# A helical minibinder for M-AAA protease-interacting protein 1

## The starting design

The starting design is a 65-residue minibinder whose two helices, joined by a loop, lie against the strands of mitochondrial M-AAA protease-interacting protein 1 from Ditrysia. The target sequence may represent one domain of that protein. All structures and binding effects described here are inferred by computation, and none is measured.

Target sequence: MTKIDFSVLRSVWDPSFTEKDFKFGTKQAISRVTQVISDGKYEQLNGLLTKPARLSLLRELERNWNNRHRALLALKHEDIQISSPRKVYFIRIADKKFCDVDMSFLALKWVPINAVDSLIFTEILARFHREYTPHCIPEWTIAYFKITRFEVLRR

Starting binder: MSELEKKKEKIKKAIEKQLKELQKFMDNGPDPKKNEKKYEKLIKKFIKLIRKVIAIESLIRKKAQ

Modelled complex:
Amino acid sequence: MTKIDFSVLRSVWDPSFTEKDFKFGTKQAISRVTQVISDGKYEQLNGLLTKPARLSLLRELERNWNNRHRALLALKHEDIQISSPRKVYFIRIADKKFCDVDMSFLALKWVPINAVDSLIFTEILARFHREYTPHCIPEWTIAYFKITRFEVLRR
Amino acid sequence: MSELEKKKEKIKKAIEKQLKELQKFMDNGPDPKKNEKKYEKLIKKFIKLIRKVIAIESLIRKKAQ
Repeated sequence: MTKIDFSVLRSVWDPSFTEKDFKFGTKQAISRVTQVISDGKYEQLNGLLTKPARLSLLRELERNWNNRHRALLALKHEDIQISSPRKVYFIRIADKKFCDVDMSFLALKWVPINAVDSLIFTEILARFHREYTPHCIPEWTIAYFKITRFEVLRR
Repeated sequence: MSELEKKKEKIKKAIEKQLKELQKFMDNGPDPKKNEKKYEKLIKKFIKLIRKVIAIESLIRKKAQ
């Protein structure tokens, strides 16, 4: 399903698009956002996420994530084991056109917690949004970001 | 000692296999509703394997003390 949609995107809207480069860029973005959260430097989310997505993320962090767990959210590119496109949307509103891509990420990282090696398993769902209206800056922005699974596995 | 490390290695190989199965499932993209059920099964199996290797690591560490 998504491979056909990416072929359409490349053929009709964006000849420079490749799934490989897109997936690499989304991993870098996820790594960056999680690092920003871990560092507590939330102003650096500006420009990475749309305003609605940034506000939603900050609200989730305030309600459900203590500082200890936030510190554990950081992911390096190599921690992300799976990156998978889930759905592609082609959106036309008046004279504007957009492409949205829902991505699912599964990550594993080993961290010492109280001198005991622990494995952190993280699942993130994110929607990447780009305006393809002519003369717009070619930039993907995160329009939805949710940590759907966070498991600290130790015994 | 050697038995625990052999068991750990077998489970690590099972984890690698499970990760490949997860990637294959996600890349092939069957019916979205069926994807959710099967996806959760694959995730639960993956987590179970990880818990096993962590338990073995803990036993190996205790015996090294």

On the binder's first helix, Leu19, Gln23 and Met26 gather around target Ile82. The second helix lays Ile43, Phe46, Ile47, Ile50 and Ile54 along a largely hydrophobic surface formed by target Leu106, Leu108, Trp110, Leu119, Phe121 and Leu153. Binder Tyr39 hydrogen-bonds to target Glu123, while binder Glu40 and Arg51 form salt bridges with target Arg149 and Glu151, respectively.

Each candidate is built on, and compared with, the best design so far, called the parent sequence.

## p.Met26Ala

The predicted verdict on p.Met26Ala is a large loss. In the first helix, Met26 rests against target Ile82, Ser84 and Leu106 and has a backbone hydrogen bond with Ser84. With alanine, the binder cannot be placed reliably, so its new contacts are unknown. A methyl group probably offers too little to engage this patch. Met26 stays.

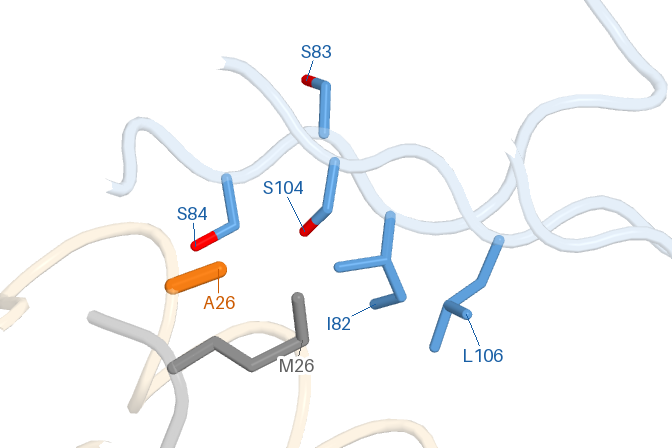
The p.Met26Ala site beside target Ile82, Ser84 and Leu106, with the old side chain in gray, the new one in orange and target residues in blue. Throughout, dashed lines are the polar contacts of just the one model drawn; the discussion ignores those that don't recur across predictions.

## p.Glu40Arg and p.Ile43Thr

Carrying p.Glu40Arg and p.Ile43Thr, the modelled complex appears less stable than the parent's. These second-helix positions supply the salt bridge to target Arg149 and nonpolar contact with target Leu106, Phe121 and Arg149. No trustworthy pose emerges for the candidate. Arginine could repel Arg149, and threonine covers less hydrophobic surface, but their effects cannot be separated. Neither is kept.

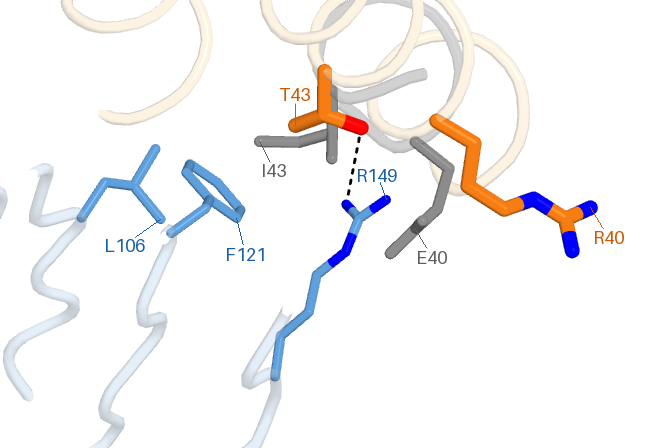
The p.Glu40Arg and p.Ile43Thr sites with target Leu106, Phe121 and Arg149.

## p.Ile50Leu

Adding p.Ile50Leu is expected to make binding much tighter. Midway along the second helix, isoleucine touches target Leu119 and Leu153. Leucine keeps these and also reaches target Leu108 and Phe121, while binder Ile54 gains contact with target Leu119. The isomers have the same volume, so shape is the likely explanation: leucine branches farther from the backbone and seems to fill this patch better. The candidate becomes the parent sequence.

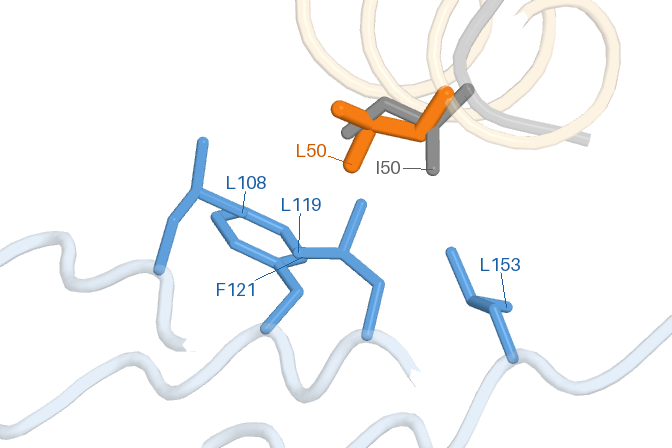
The p.Ile50Leu site among target Leu108, Leu119, Phe121 and Leu153.

## p.Ile54Val

According to the prediction, the p.Ile54Val variant binds better than the parent sequence. One turn beyond Leu50, valine meets the same target residues as isoleucine: Trp110, Leu119, Leu153, Arg154 and Arg155. The contacts therefore do not explain the gain, though a slightly smaller nonpolar group may sit more comfortably. Val54 is carried forward.

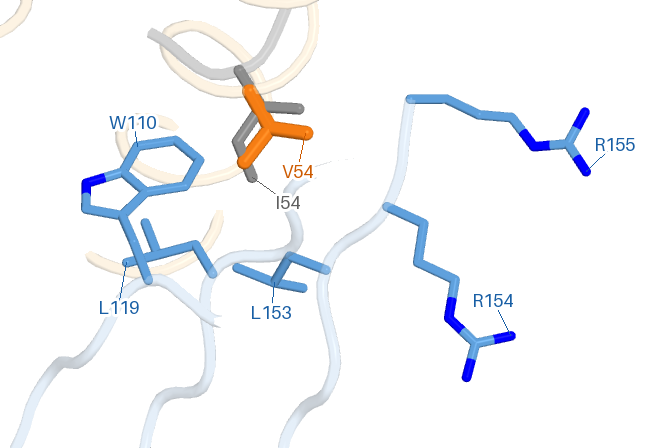
The p.Ile54Val site with target Trp110, Leu119, Leu153, Arg154 and Arg155.

## p.Ala14Met and p.Phe46Leu

With p.Ala14Met and p.Phe46Leu, predicted association is on par with the parent's. Position 14, in the first helix, makes no lasting target contact in either form. In the second helix, Leu46 keeps target Phe121 but gives up Leu108. Binder Ile47 loses target Glu151, and binder Gln23 gains a hydrogen bond to the backbone of target Ser83. An aromatic ring at 46 seems dispensable in this pairing. The parent is retained.

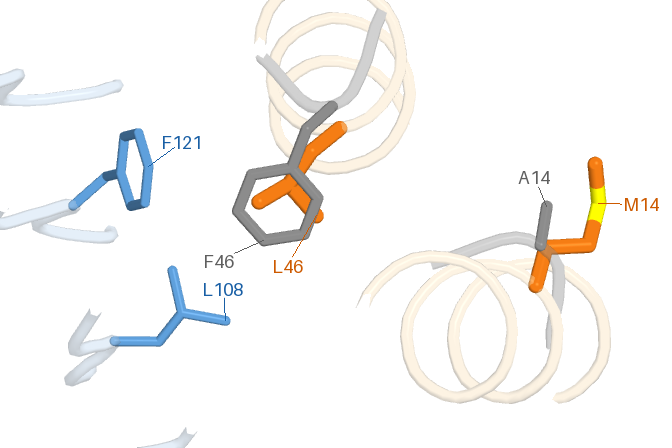
The p.Phe46Leu and p.Ala14Met changes, shown with target Leu108 and Phe121.

## p.Gly29Asn and p.Glu57Val

For p.Gly29Asn with p.Glu57Val, the computed verdict is a gain. In the loop, Gly29 has no steady partner, whereas Asn29 and neighboring Pro30 form backbone hydrogen bonds with target Arg86. Binder Gln23 also bonds to the backbone of target Ser83.

Late in the second helix, Val57 keeps glutamate's contact with target Trp110 and adds Asp117. A better-seated loop and the removal of a negative charge near Asp117 could each help. Both changes enter the parent sequence, with their shares unresolved.

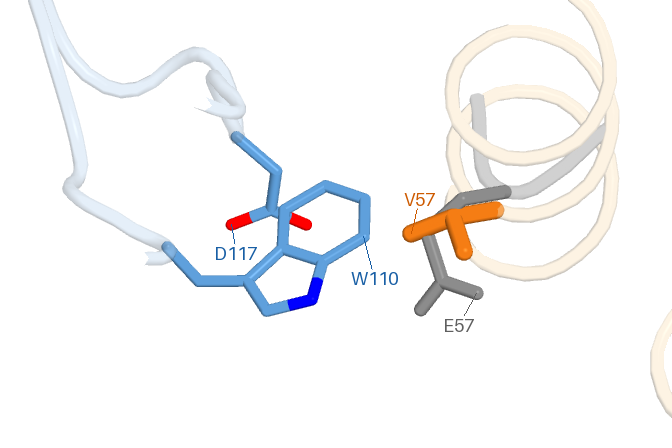
The p.Glu57Val site beside target Trp110 and Asp117.

## p.Leu59Asp

Carrying p.Leu59Asp, the complex is predicted to be about as stable as the parent's. Leu59, near the end of the second helix, has no regular target contact, and aspartate only grazes target Arg155. The opposite charges probably meet too fleetingly to matter. Leu59 remains.

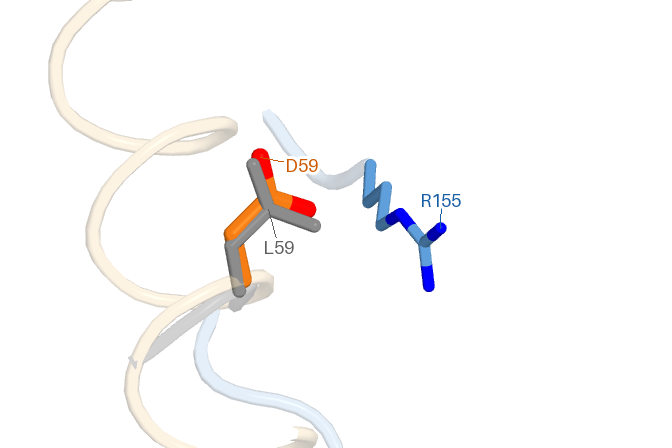
The p.Leu59Asp site near target Arg155.

## p.Leu19His and p.Val54Gln

Adding p.Leu19His and p.Val54Gln is predicted to weaken binding greatly. His19 keeps leucine's contacts with target Gln81 and Ile82 and adds a hydrogen bond to the Gln81 backbone. Gln54 still touches target Trp110 and bonds to Asp117, but abandons Leu119, Leu153 and Arg154.

The binder also shifts: its Met26 and Asn29 lose their backbone bonds to target Arg86, though Met26 gains one to Ser84. New hydrogen bonds seem a poor exchange for nonpolar contact at 54, but His19 may share the cost. Both are dropped.

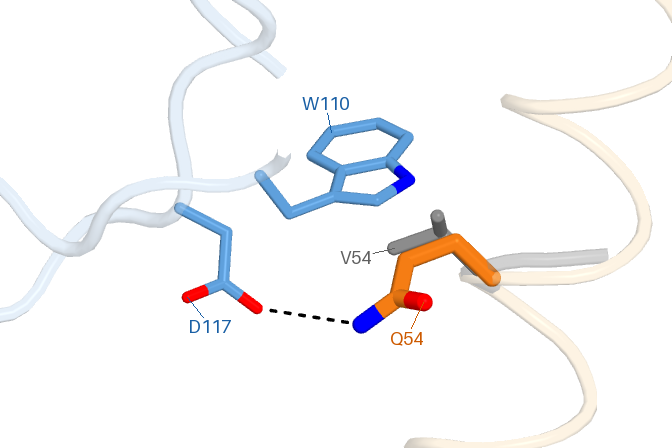
The p.Val54Gln site with target Trp110 and Asp117, with the old binder laid onto the new pose.

## p.Ser58Ala

In the prediction, the p.Ser58Ala variant binds much like the parent sequence. Both serine and alanine lean against target Arg155 from the second helix, suggesting that the hydroxyl contributes little. Ser58 stays.

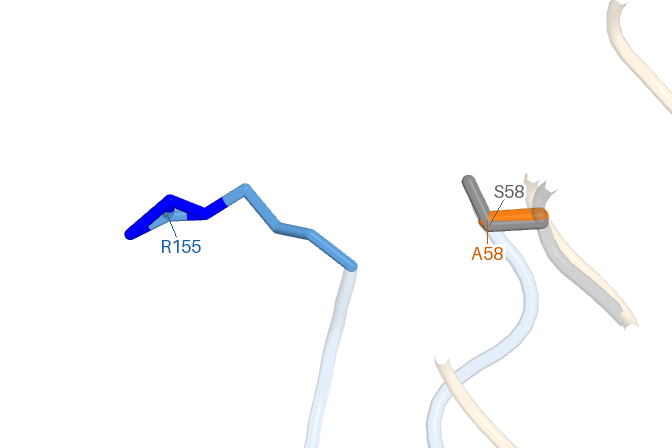
The p.Ser58Ala site beside target Arg155.

## p.Ile43Phe

For the binder carrying p.Ile43Phe, computed association is disfavored relative to the parent. Phenylalanine retains isoleucine's contacts with target Phe121 and Arg149. Farther along the helix, however, Ile47 loses target Glu151 and Leu50 loses target Phe121. The bulky ring may keep its neighbors from settling against the strands. Ile43 is retained.

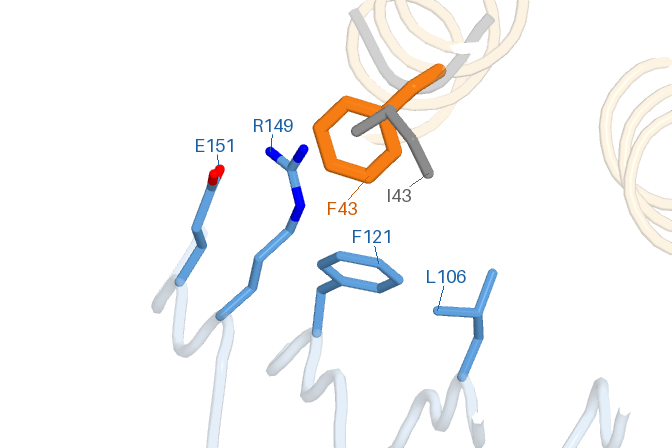
The p.Ile43Phe site with target Leu106, Phe121, Arg149 and Glu151.

## p.Leu19Ile and p.Ala55Asp

The predicted verdict on p.Leu19Ile with p.Ala55Asp is neutral. Ile19 preserves contact with target Gln81 and Ile82, and binder Leu22 now rests on Ile82 too. In the second helix, Asp55 forms a salt bridge with target Arg155, where alanine has no steady contact. Such a bridge may add little because both charges are already well solvated by water. Neither change is adopted.

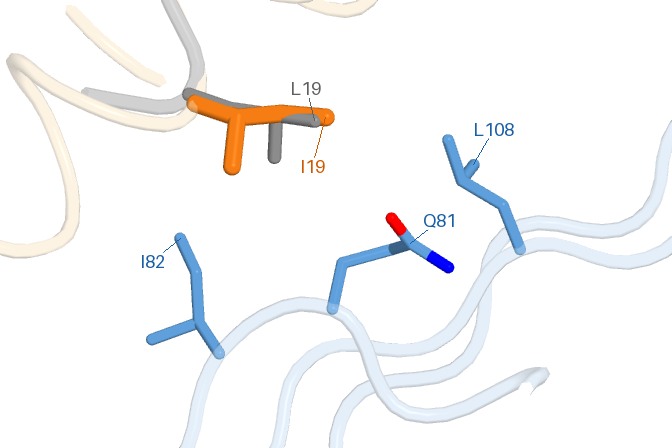
The p.Leu19Ile site with target Gln81, Ile82 and Leu108.

## p.Gln23Glu

Carrying p.Gln23Glu, the modelled complex appears about as stable as the parent's. Glutamate still lies against target Ile82 but, lacking glutamine's amide donor, loses the hydrogen bond to the backbone of target Ser83. That bond appears to contribute little. Gln23 stays.

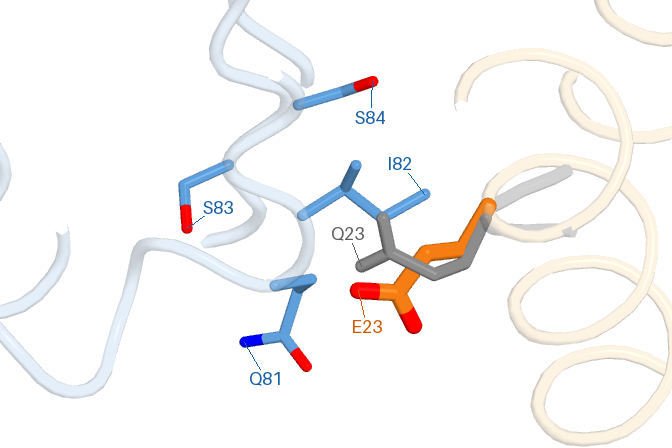
The p.Gln23Glu site along target Gln81, Ile82, Ser83 and Ser84.

## p.Leu19Ile

Adding p.Leu19Ile alone should leave predicted binding essentially unchanged. Target Gln81 and Ile82 remain its partners, and binder Leu22 again picks up Ile82. Unlike position 50, this site seems indifferent to where the side chain branches. The result also suggests that Asp55 adds little in the earlier pair. Leu19 remains.

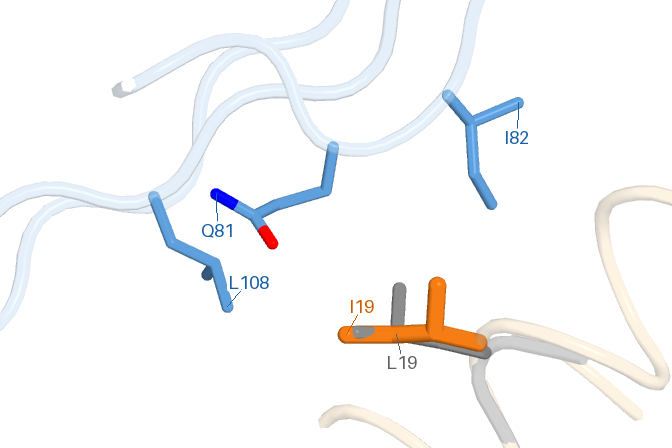
The lone p.Leu19Ile change beside target Gln81, Ile82 and Leu108.

## p.Glu40Phe

According to the prediction, the p.Glu40Phe variant binds about as well as the parent sequence. The salt bridge to target Arg149 disappears, phenylalanine finds no lasting partner, and binder Ile43 also loses Arg149. The bridge thus seems dispensable. The earlier loss with p.Glu40Arg and p.Ile43Thr more likely reflects the added positive charge, the threonine or both. Glu40 stays.

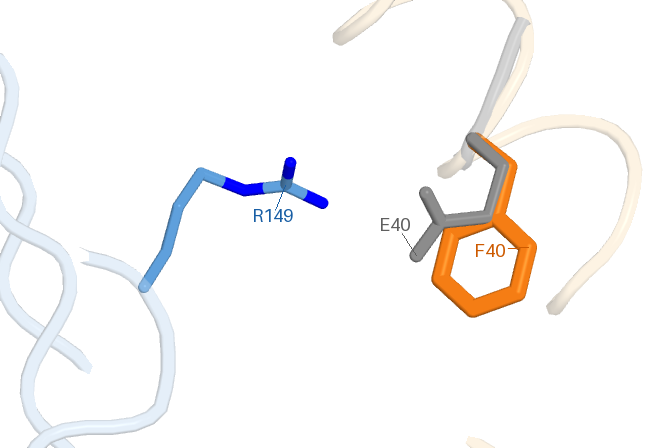
The p.Glu40Phe site near target Arg149.

## p.Gln23Val and p.Pro30Ile

With p.Gln23Val and p.Pro30Ile, predicted association is less favorable than the parent's. Val23 keeps target Ile82 but loses the bond to the Ser83 backbone. In the loop, Ile30 gives up proline's packing and backbone bond with target Arg86. Binder Asn29 also loses its bond to Arg86, and binder Asp27 and Val57 release target Ser84 and Asp117, respectively.

Since Glu23 loses the Ser83 bond without apparent cost, a loop deprived of proline's rigidity is a plausible cause, although neither change is tested alone. Both are discarded.

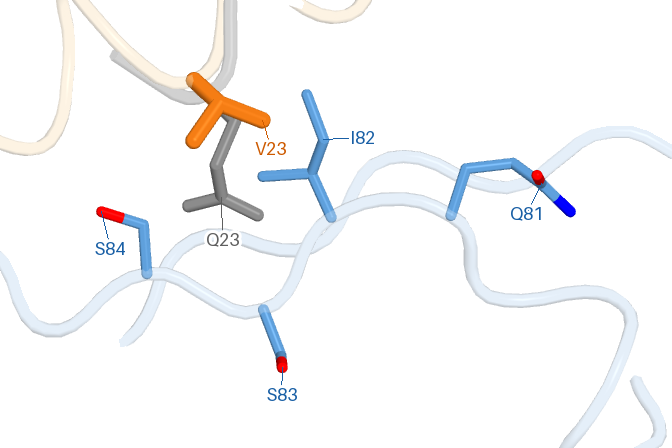
The p.Gln23Val site along target Gln81, Ile82, Ser83 and Ser84.

## p.Leu22Phe and p.Leu50Tyr

For p.Leu22Phe with p.Leu50Tyr, the computed verdict is a large loss. In the first helix, Phe22 presses against target Ile82 and Leu106, which leucine only brushes. Tyr50 keeps target Leu108 and Leu119 but loses Phe121 and Leu153. Among other rearrangements, binder Phe46 leaves target Phe121 and meets Gln81, and binder Ile43 loses target Arg149. Tyrosine may be too large and polar for this patch, though either ring could displace the helices. The parent stands.

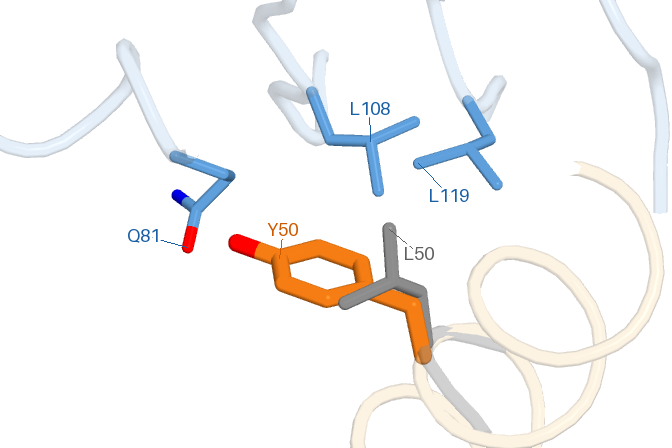
The p.Leu50Tyr site with target Gln81, Leu108 and Leu119, with the old binder laid onto the new pose.

## p.Arg61Lys

Carrying p.Arg61Lys, the complex is predicted to be roughly as stable as the parent's. At the end of the second helix, lysine preserves the salt bridge to target Asp117. Arginine's hydrogen bond to the backbone of target Ala115 goes, as does the packing of binder positions 57 and 61 against Asp117. Either cation seems adequate, and Arg61 stays.

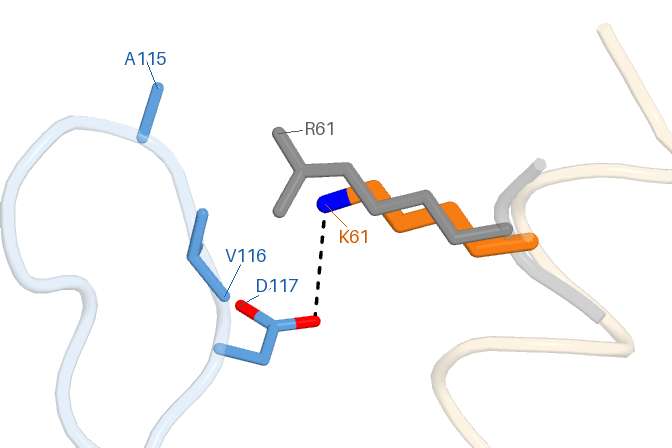
The p.Arg61Lys site beside target Ala115, Val116 and Asp117.

## p.Met26Asn and p.Asp27Asn

Adding p.Met26Asn and p.Asp27Asn is expected to make little difference to binding. Met26 touches target Ile82, Ser84 and Arg86, with a backbone bond to Arg86. Asn26 gives up Ile82 but touches and hydrogen-bonds to both Ser84 and Arg86. Asn27 loses aspartate's bond to Ser84, while binder Gln23 switches its bond from target Ser83 to Ser84.

Polar contacts may compensate for methionine's packing in a way alanine's methyl group cannot, although the alanine candidate has an earlier parent. Neither change is kept.

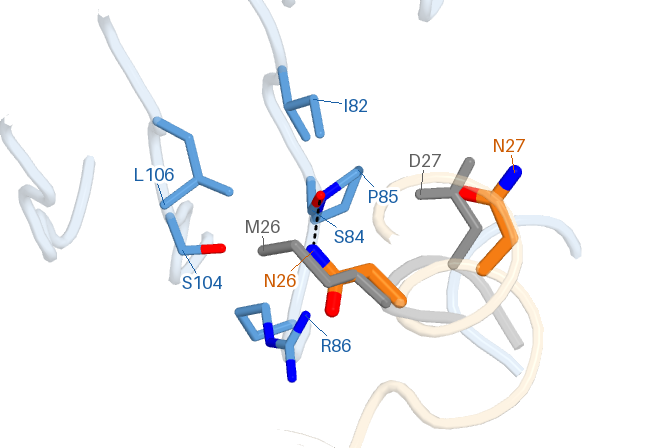
The p.Met26Asn and p.Asp27Asn sites with target Ile82, Ser84, Pro85, Arg86, Ser104 and Leu106.

## The final design

The best design combines p.Gly29Asn, p.Ile50Leu, p.Ile54Val and p.Glu57Val. It is predicted to bind far better than the starting design, and its interface is modelled with confidence.

Final binder: MSELEKKKEKIKKAIEKQLKELQKFMDNNPDPKKNEKKYEKLIKKFIKLLRKVVAIVSLIRKKAQ

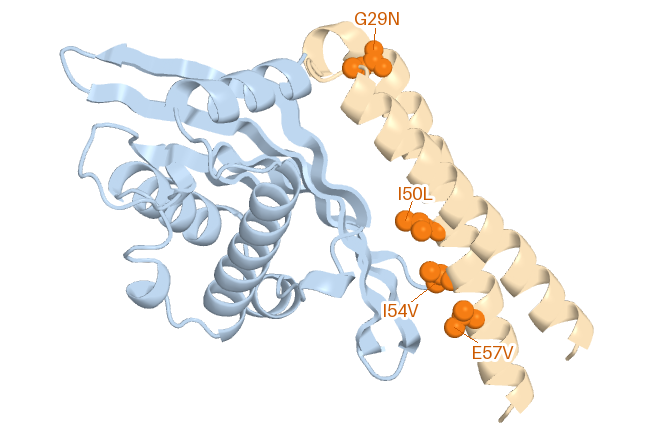
The whole final complex, with the target in pale blue, the binder in pale orange and side chains that differ from the start as orange spheres.

## What this target wants from a binder

The predictions favor well-fitted aliphatic side chains along the second helix. The clearest preference is leucine at binder position 50, spanning target Leu108, Leu119, Phe121 and Leu153. Valine is favored at 54, beside target Trp110, and isoleucine at 43, against target Phe121. Binder Phe46 and Ile47 complete this surface.

Across the interface, binder position 19 accepts leucine or isoleucine against target Ile82. Position 26 appears to need a side chain able to engage the strand around target Ser84, through packing or hydrogen bonds. Binder Asn29 and Pro30 against target Arg86, and Val57 against target Trp110, are also favored, though the evidence comes from paired changes. Arginine or lysine at 61 pairs with target Asp117.

The predictions argue against alanine at 26 and phenylalanine at 43. With less certainty, because each has a partner change, they also discourage threonine at 43, tyrosine at 50, glutamine at 54 and replacing Pro30. Adding a salt bridge to target Arg155 or removing the one to Arg149 makes little computed difference, so the fit of the nonpolar surface deserves attention first.